# Designing an antibody against the phospholipase D1 PX domain

A phenylalanine on a strand of the human phospholipase D1 PX domain marks this site, where an antibody Fv meets both that strand and the domain's C-terminal end. None of these antibodies was made or assayed, and all structures and outcomes are computed.

Target: IKAQVLEVERFTSTTRVPSINLYTIELTHGEFKWQVKRKFKHFQEFHRELLKYKAFIRIPIPTRRHTFRRQNVREEPREMPSLPRSSENMIREEQFLGRRKQLEDYLTKILKMPMYRNYHATTEFLDISQLS

Starting antibody: VH: QVQLVQSGAEVKKPGSSVKVSCKASGGIFNPNIISWVRQAPGQGLEYLGWINQYYGDEKYNEKFKGRVTITADKSTSTAYMELSSLRSEDTAVYYCARLIRFRGILYASGYWGQGTMVTVSS VL: DVVMTQSPLSLPVTLGQPASISCRSSQSLLLSNGDNSLYWFQQRPGQSPRRLIYKGSSRDSGVPDRFSGSGSGTDFTLKISRVEAEDVGVYYCMQVLQDTLTFGQGTKLEIK

Structure prediction before any mutation:
């Protein structure tokens, strides 16, 4: 499955709420395509679910008291891609293309890792259940 | 990316049963729907049935209902087709093929197993 | 039950010449979403079927552009613009209405 972030739509209510960006994500699997619409907060919630999952399945590294092993054994959570850190209301419209590319890259990296790609939070976030 | 690998050829006597396996691998998600199709020597293709191993629904060709049982093991991504009360007319190559349901509509994919020859003879 | 009827059942063709295979269904294959539930498969001698055309007219990946599908509803046609030696085999139309698969009888394409 491939993901593309096709559009961003800025939405402002008639009251005094911050601007909200709605991202259109297009998923492709062979001849089938579908779209989901997600706010950045939905990406953040999804990312938190993946981090919880990663922590749950983490394989323990042996920690024997041998100097050789103590120096080189690390649990590296760094394979998880990061979300952009900029606040949504600070993104100007001329920066939308860059924002879309950042989120598309994030999703592309997640979908390349079977452990995350197959996780229920991923299938719910991307509405993969439409394809069975 | 989906690959369908079937069990080997079988020789069976009339009145016995045969069980053919089809293991699915690869892809971004588990292939959930496996159909079975057979082809007698020199003849056309004939649908037997399918199973959705995730939702548990199944459908059979009425011609074979009562003799064909299609099952699946989600843990191994393997589907099975068992044909009972074998007759010489059941001699055929048996294929598995992936189906895809998208927005409620069933579609045929391009993924087929290599075929399993089943020979029924005394 | 949907009945799929192919013609001709035997199709000898001279290399480099066009070929045309007809498929007729007893019911409309046009789905509510606008897709036709009609497929064309090629089966070369000793091989599994290969999907050539899906949705009536869409060519599968890796299928040469000399193959084309047309038609809608009940009448469909597979055309090969210039037959090559590797095109020898049996061609099947197939439908998937009501979650049930039905194949045509097959058309054996051979070189004269």
């Amino acid at each position: 499955i491939k993901a593309q972030v096709l559009e961003v739509e800025r939405f402002t209510s008639t009251t005094r709420v911050p601007s909200i960006n709605l991202y259109t994500i297009e998923l492709t699997h062979g001849e089938f395509k579908w779209q989901v619409k997600r706010k950045f907060k939905h990406f953040q919630e999804f990312h938190r679910e993946l981090l919880k999952y990663k922590a749950f399945i983490r394989i323990p590294i042996p920690t024997r008291r041998h100097t050789f092993r103590r120096q080189n054994v690390r649990e590296e959570p760094r394979e998880m891609p990061s979300l952009p850190r900029s606040s949504e209301n600070m993104i100007r419209e001329e920066q939308f293309l860059g924002r879309r590319k950042q989120l598309e890259d994030y999703l592309t990296k997640i979908l390349k890792m079977p452990m995350y790609r197959n996780y229920h939070a991923t299938t719910e976030f991307l509405d993969i259940s439409q394809l069975s | 990316q989906v690959q369908l690998v079937q069990s080997g050829a079988e020789v069976k006597k009339p009145g016995s049963s045969v069980k053919v396996s089809c293991k699915a691998s690869g892809g971004i998600f588990n292939p959930n729907i496996i159909s079975w199709v057979r082809q007698a020597p020199g003849q056309g293709l004939e649908y037997l049935g399918w199973i959705n191993q995730y939702y548990g629904d199944e459908k059979y060709n009425e011609k074979f209902k009562g003799r064909v049982t299609i099952t699946a093991d989600k843990s191994t991504s393997t589907a099975y087709m068992e044909l009972s009360s074998l007759r010489s007319e059941d001699t055929a190559v048996y294929y598995c093929a992936r189906l895809i349901r998208f927005r409620g509509i069933l579609y045929a994919s391009g993924y087929w197993g290599q075929g399993t020859m089943v020979t029924v003879s005394s | 039950d949907v009945v799929m009827t192919q013609s001709p059942l035997s199709l000898p063709v001279t290399l480099g010449q066009p070929a045309s295979i007809s498929c007729r269904s007893s019911q409309s294959l046009l789905l509510s979403n606008g897709d036709n539930s009609l497929y064309w498969f090629q089966q070369r001698p000793g091989q599994s079927p290969r999907r050539l055309i899906y949705k009536g007219s869409s060519r599968d990946s890796g299928v040469p552009d000399r193959f084309s599908g047309s038609g809608s509803g009940t009448d469909f046609t597979l055309k090969i613009s210039r037959v090559e030696a590797e095109d020898v085999g049996v061609y099947y139309c197939m439908q998937v209405l009501q979650d049930t698969l039905t194949f045509g009888q097959g058309t054996k394409l051979e070189i004269k």

Numbering is sequential along each chain. Antibody residues are marked heavy or light; all others belong to the target.

Initially, heavy Ile100, Phe102 and Tyr107 surround target Phe32, while light Arg51 forms a salt bridge with target Glu31. This design is the current lead until a candidate beats it.

## Heavy N52D and Y107H

What do these CDR-H2 and CDR-H3 mutations do? Predicted binding is reduced. Heavy Asn52 only grazes Ser132, whereas heavy Tyr107 rests against Phe32. A smaller, more polar ring may cover it less well, but the candidate cannot be placed reliably.

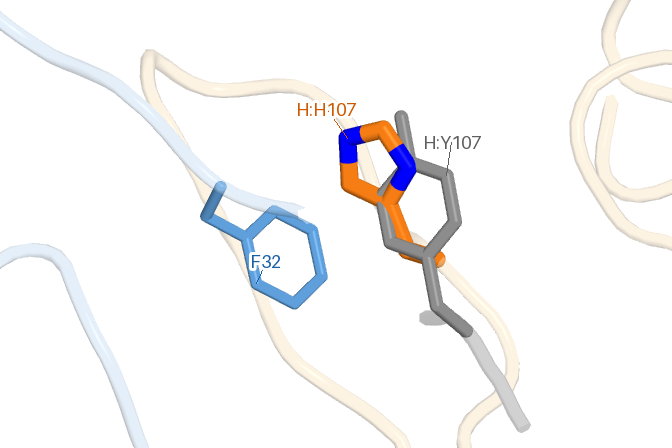
Heavy Y107H beside target Phe32, with the old side chain gray, the new orange and the target blue. In every panel, a dashed line is a polar contact in that particular model; the description keeps to bonds found in a majority of the models.

## Heavy F29L, N30F, P31V and A108Q

How do three CDR-H1 mutations fare alongside one in CDR-H3? Predicted binding is improved, making this the current lead. The pose shifts, and heavy position 29 releases Ile1. Previously idle positions engage: heavy Phe30 meets Ile128, heavy Val31 meets Leu131, and heavy Gln108 brushes Glu31. Covering hydrophobic residues plausibly helps, though no mutation is isolated.

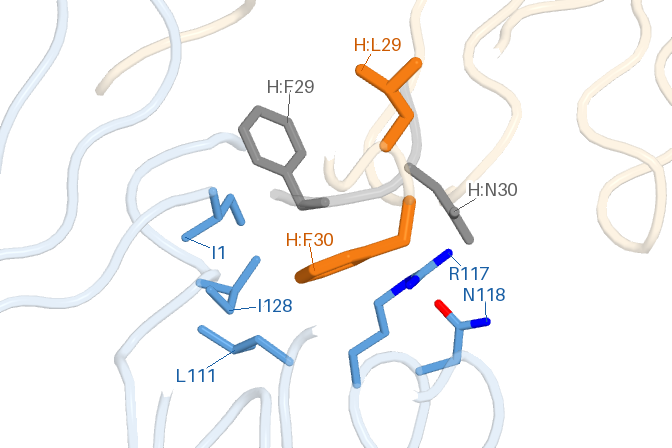
Heavy F29L and N30F near target Ile1, Leu111, Arg117, Asn118 and Ile128, with the old binder overlaid.

## Heavy I100L, R103N and Y107P

What follows from these CDR-H3 substitutions? The modelled interaction gets much weaker, with no dependable pose. In the current lead, heavy Ile100 and Tyr107 touch target Phe32, and heavy Arg103 hydrogen-bonds to Gln130. Proline removes an aromatic ring and may distort the loop.

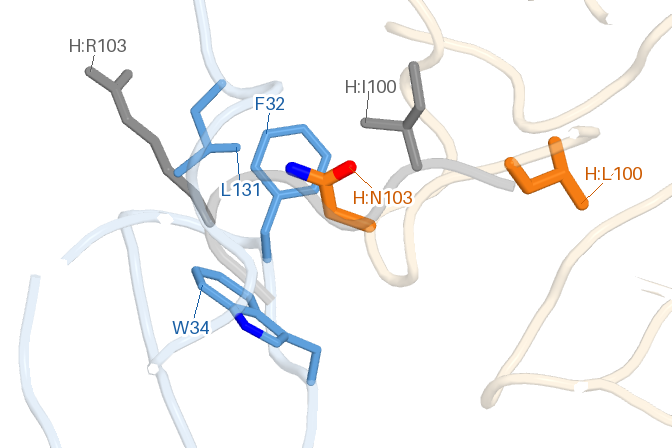
Heavy R103N and I100L near target Phe32, Trp34 and Leu131, with the old binder overlaid.

## Heavy F30G and I100F

What if CDR-H1 loses a ring and CDR-H3 gains one? Predicted binding is essentially unchanged, so the current lead stays. Heavy Gly30 loses Ile128, and heavy Phe100 keeps Phe32 while trading His29 for Leu131. In the shifted pose, heavy Leu29 reaches Ile1, His29 and Leu131, perhaps compensating.

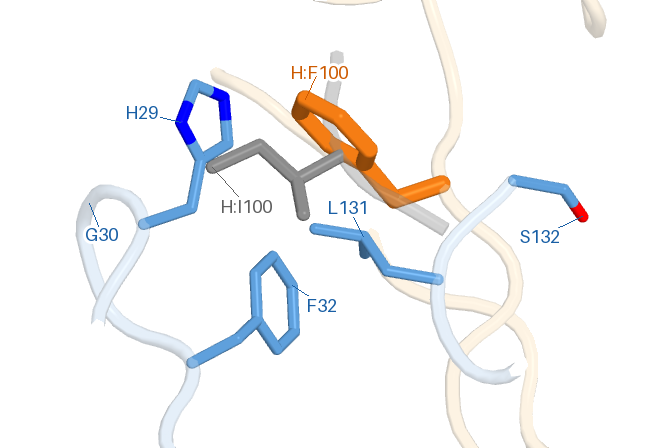
Heavy I100F with target His29, Gly30, Phe32, Leu131 and Ser132.

## Heavy I28W and F30M, light K55W

How do these CDR-H1 and CDR-L2 mutations compare? They come out behind in the prediction. Heavy Trp28 adds hydrogen bonds to Asn118 and the Arg117 backbone, heavy Met30 extends to Asn118 and Thr123, and light Trp55 covers Glu31 and Phe32. Heavy Arg98 loses its hydrogen bond to His29, but the mostly richer contacts leave the decline unexplained.

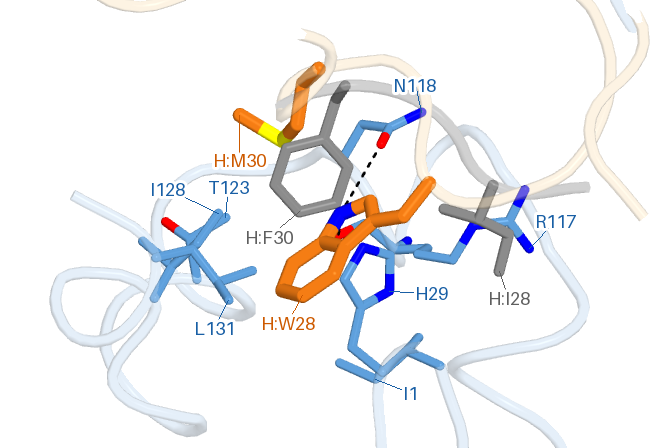
Heavy I28W and F30M near target Ile1, Arg117, Asn118 and Ile128, with the old binder overlaid.

## Heavy F30N, V31N, Y54K and Q108F

What happens when all three heavy loops change? The candidate is expected to reduce affinity sharply, and its placement is uncertain. Heavy Tyr54 and Gln108 have little contact to lose. Heavy Phe30 and Val31, however, cover target Ile128 and Leu131, which polar asparagines probably suit poorly.

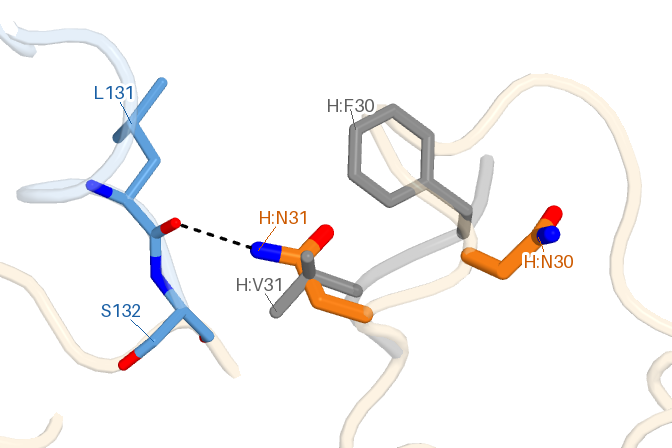
Heavy V31N and F30N near target Leu131 and Ser132, with the old binder overlaid.

## Heavy L29W, R101M and F102L, light K55V

Where does this combination across CDR-H1, CDR-H3 and CDR-L2 land? Far behind in the prediction, without a trustworthy pose. In the current lead, heavy Arg101 touches Ser132, and heavy Phe102 nestles among Phe32, Gln130 and Leu131. Losing that ring is one possible cause among the four mutations.

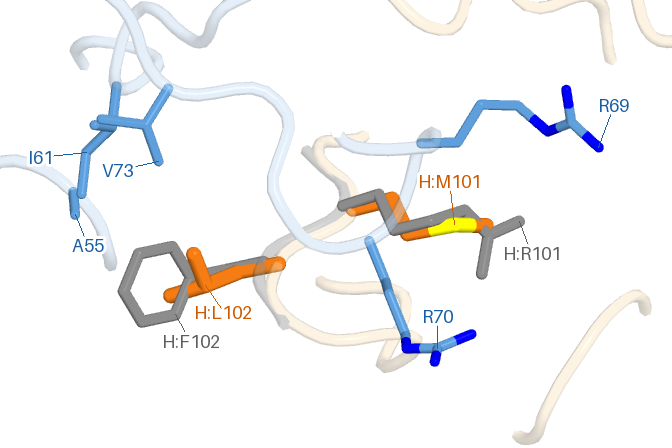
Heavy F102L and R101M near target Ala55, Ile61, Arg69, Arg70 and Val73, with the old binder overlaid.

## Heavy G27D and Y55S, light V96I

What comes of these CDR-H1, CDR-H2 and CDR-L3 mutations? The modelled interaction gets slightly stronger, and all three carry forward. Heavy Asp27 forms a salt bridge with Arg117 where glycine has no steady contact, a plausible benefit of paired charges. Neither heavy Ser55 nor light Ile96 engages the target. The pose also shifts, bringing heavy Phe30 against His29 and Leu131.

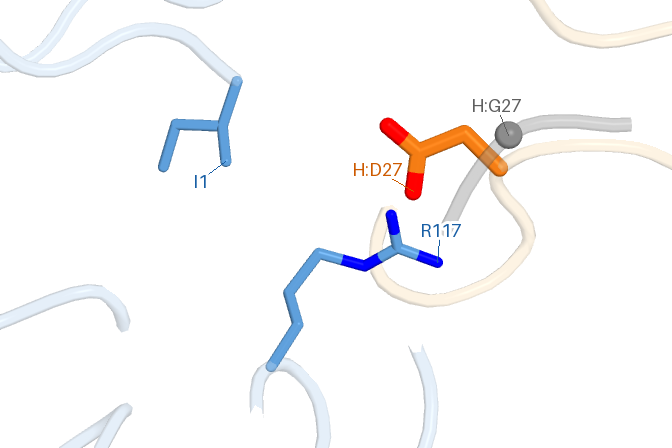
Heavy G27D near target Ile1 and Arg117, with the old binder overlaid.

## Heavy F102W and Y107Q

What does replacing two CDR-H3 aromatics do? It is predicted to be harmful. Heavy Trp102 retains the old contacts and adds Lys33, while heavy Gln107 still touches Phe32. The contacts offer no clear reason; tryptophan may fit awkwardly, or glutamine may be a poorer partner for a ring.

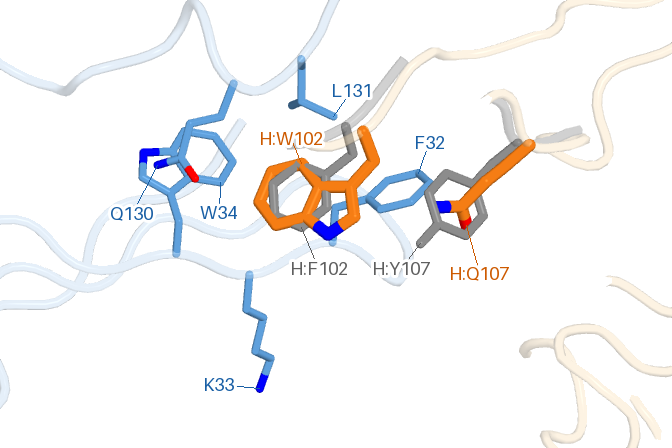
Heavy F102W and Y107Q with target Phe32, Lys33, Trp34, Gln130 and Leu131.

## Heavy F30Q, I100H and R103H

How do glutamine in CDR-H1 and histidines in CDR-H3 fare? Predicted binding is reduced. Heavy Gln30 hydrogen-bonds to His29 but abandons Ile1, Ile128 and Leu131. Heavy His100 gains a hydrogen bond to the Ser132 backbone, while heavy His103 loses backbone pairing with Gln130. The new polar bonds apparently cannot repay these losses.

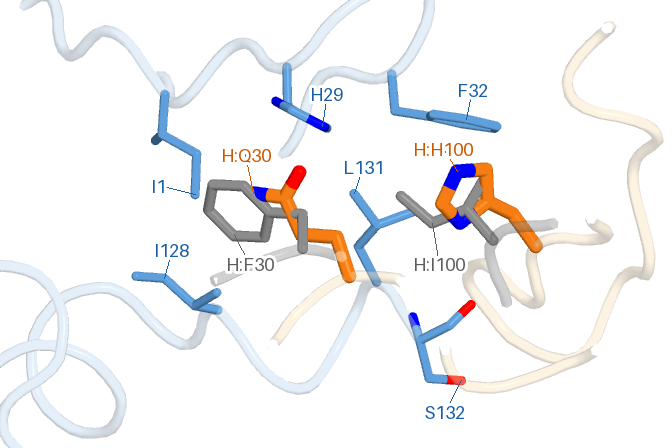
Heavy F30Q and I100H with target His29, Phe32, Ile128, Leu131 and Ser132.

## Heavy L29I and F30M, light Y54N

What if CDR-H1 changes together with the light framework? The modelled interaction weakens. Heavy Ile29 moves from Arg117 and Asn118 to Ile128, and heavy Met30 keeps only His29. Light Asn54 largely loses tyrosine's contact with Glu31, which now lies near light Asp60. Thinner packing and charge repulsion may both contribute.

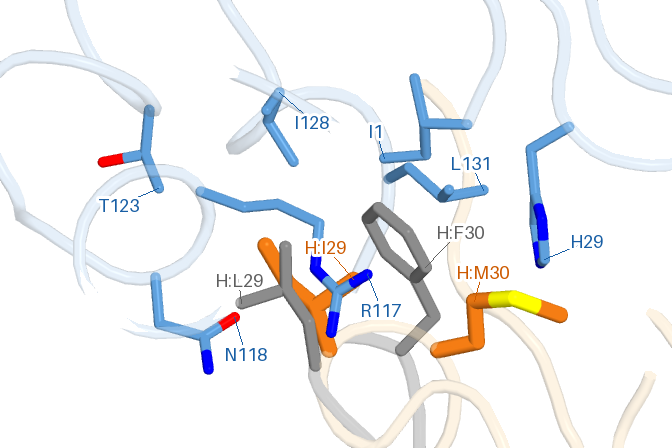
Heavy F30M and L29I with target His29, Arg117, Asn118, Ile128 and Leu131.

## Heavy S109F, light S58N and Q98N

How does this set in CDR-H3, CDR-L2 and CDR-L3 compare? It comes out slightly ahead in the prediction and becomes the current lead. Unlike serine, heavy Phe109 lies across target His29, Gly30, Glu31 and Phe32. Its broad ring could explain the gain, although the light mutations, both without steady contacts, may act indirectly.

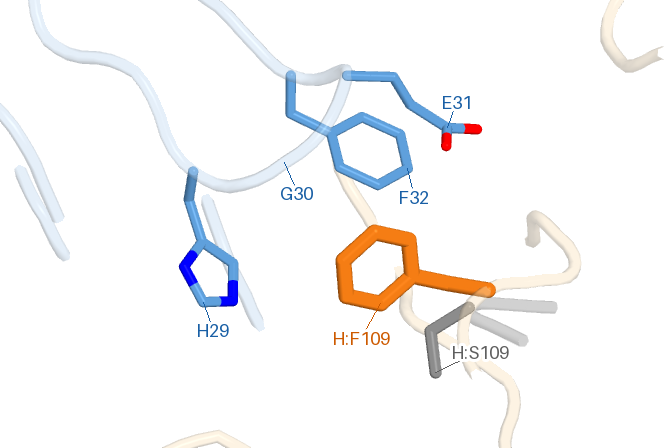
Heavy S109F with target His29, Gly30, Glu31 and Phe32.

## Heavy L29Q and R103L

What if CDR-H1 becomes more polar and CDR-H3 less so? Predicted binding is slightly reduced. Heavy Gln29 leaves Asn118 to hydrogen-bond with Arg117, which loses its salt bridge to heavy Asp27. Heavy Leu103 keeps backbone pairing with Gln130 but lacks arginine's additional hydrogen bond. Either loss could matter.

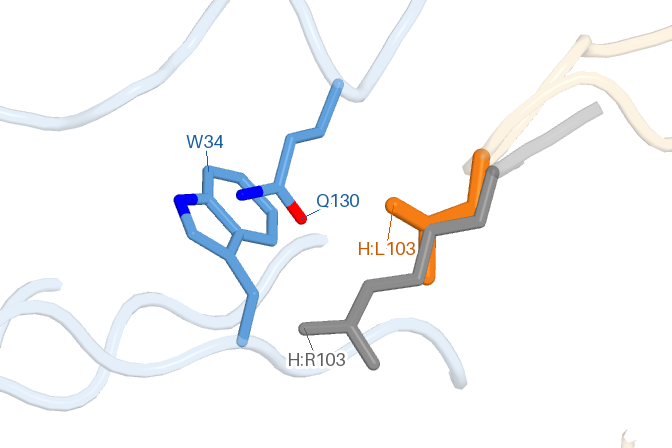
Heavy R103L with target Trp34 and Gln130.

## Heavy L29F, F30K and F109S

What does redistributing rings in CDR-H1 and CDR-H3 do? It is predicted to be roughly harmless, and the current lead stays. Heavy Lys30 merely skims Ile128 and Leu131, and heavy Ser109 only brushes Glu31. Heavy Phe29, however, spreads over Ile1, Arg117, Asn118 and Ile128, and heavy Arg98 regains its hydrogen bond to His29, possibly offsetting the losses.

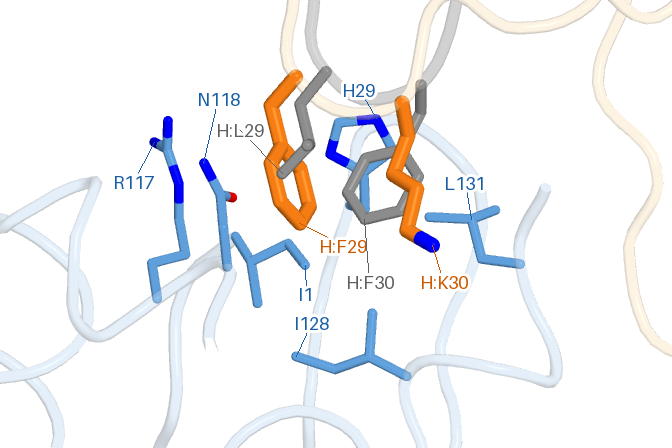
Heavy L29F and F30K with target Ile1, Arg117, Asn118, Ile128 and Leu131.

## Heavy Q53D, light D35E

What do these acidic substitutions in CDR-H2 and CDR-L1 bring? They are expected to enhance affinity and are kept. Neither position steadily touches the target before or after, so any effect is presumably indirect. Elsewhere, heavy Ile28 gains a backbone hydrogen bond to Arg117, heavy Leu29 trades Asn118 for His29, and heavy Phe30 trades Ile1 for Asn118.

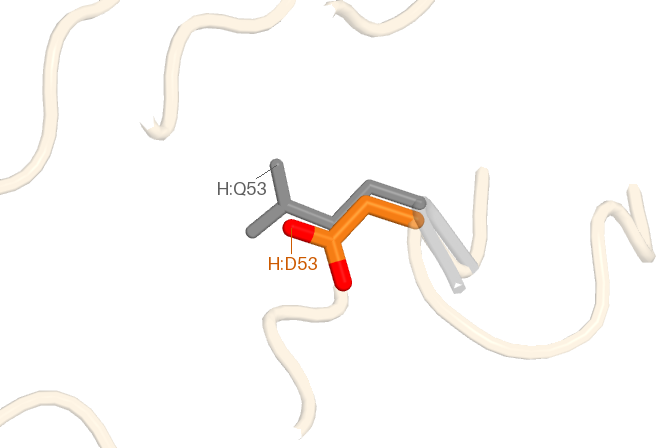
Heavy Q53D, with the old binder overlaid and no target residue near enough to draw.

## What this target wants

That last candidate is the best overall. Its predicted binding is far better than the starting antibody's, with moderate confidence in the modelled interface. It carries heavy G27D, F29L, N30F, P31V, Q53D, Y55S, A108Q and S109F, plus light D35E, S58N, V96I and Q98N.

Final antibody: VH: QVQLVQSGAEVKKPGSSVKVSCKASGDILFVNIISWVRQAPGQGLEYLGWINDYSGDEKYNEKFKGRVTITADKSTSTAYMELSSLRSEDTAVYYCARLIRFRGILYQFGYWGQGTMVTVSS VL: DVVMTQSPLSLPVTLGQPASISCRSSQSLLLSNGENSLYWFQQRPGQSPRRLIYKGSNRDSGVPDRFSGSGSGTDFTLKISRVEAEDVGVYYCMQILNDTLTFGQGTKLEIK

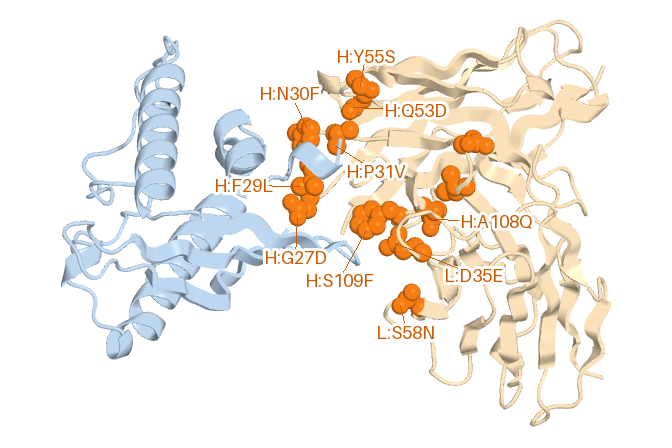
The final complex, with the target pale blue, the antibody pale orange and mutated side chains as orange spheres.

The predictions favor a hydrophobic, largely aromatic cluster of heavy Ile100, Phe102, Tyr107 and Phe109 around target Phe32. They also favor nonpolar side chains at heavy positions 29 to 31, with a ring covering target Ile128 and Leu131. Heavy Phe30 and Phe109 seem replaceable when heavy position 29 takes on broad packing.

Polar partners complete the modelled interface: heavy Asp27 pairs with target Arg117, heavy Arg103 hydrogen-bonds to target Gln130, and light Arg51 and Tyr54 meet target Glu31. The indirect pair, heavy Asp53 and light Glu35, is favored too.

Since mutations always come in groups, single-position lessons remain inferences. Still, the predictions discourage replacing heavy Phe102, Arg103 or Tyr107, stripping hydrophobic cover from CDR-H1 without compensation, and adding bulk merely to gain contacts.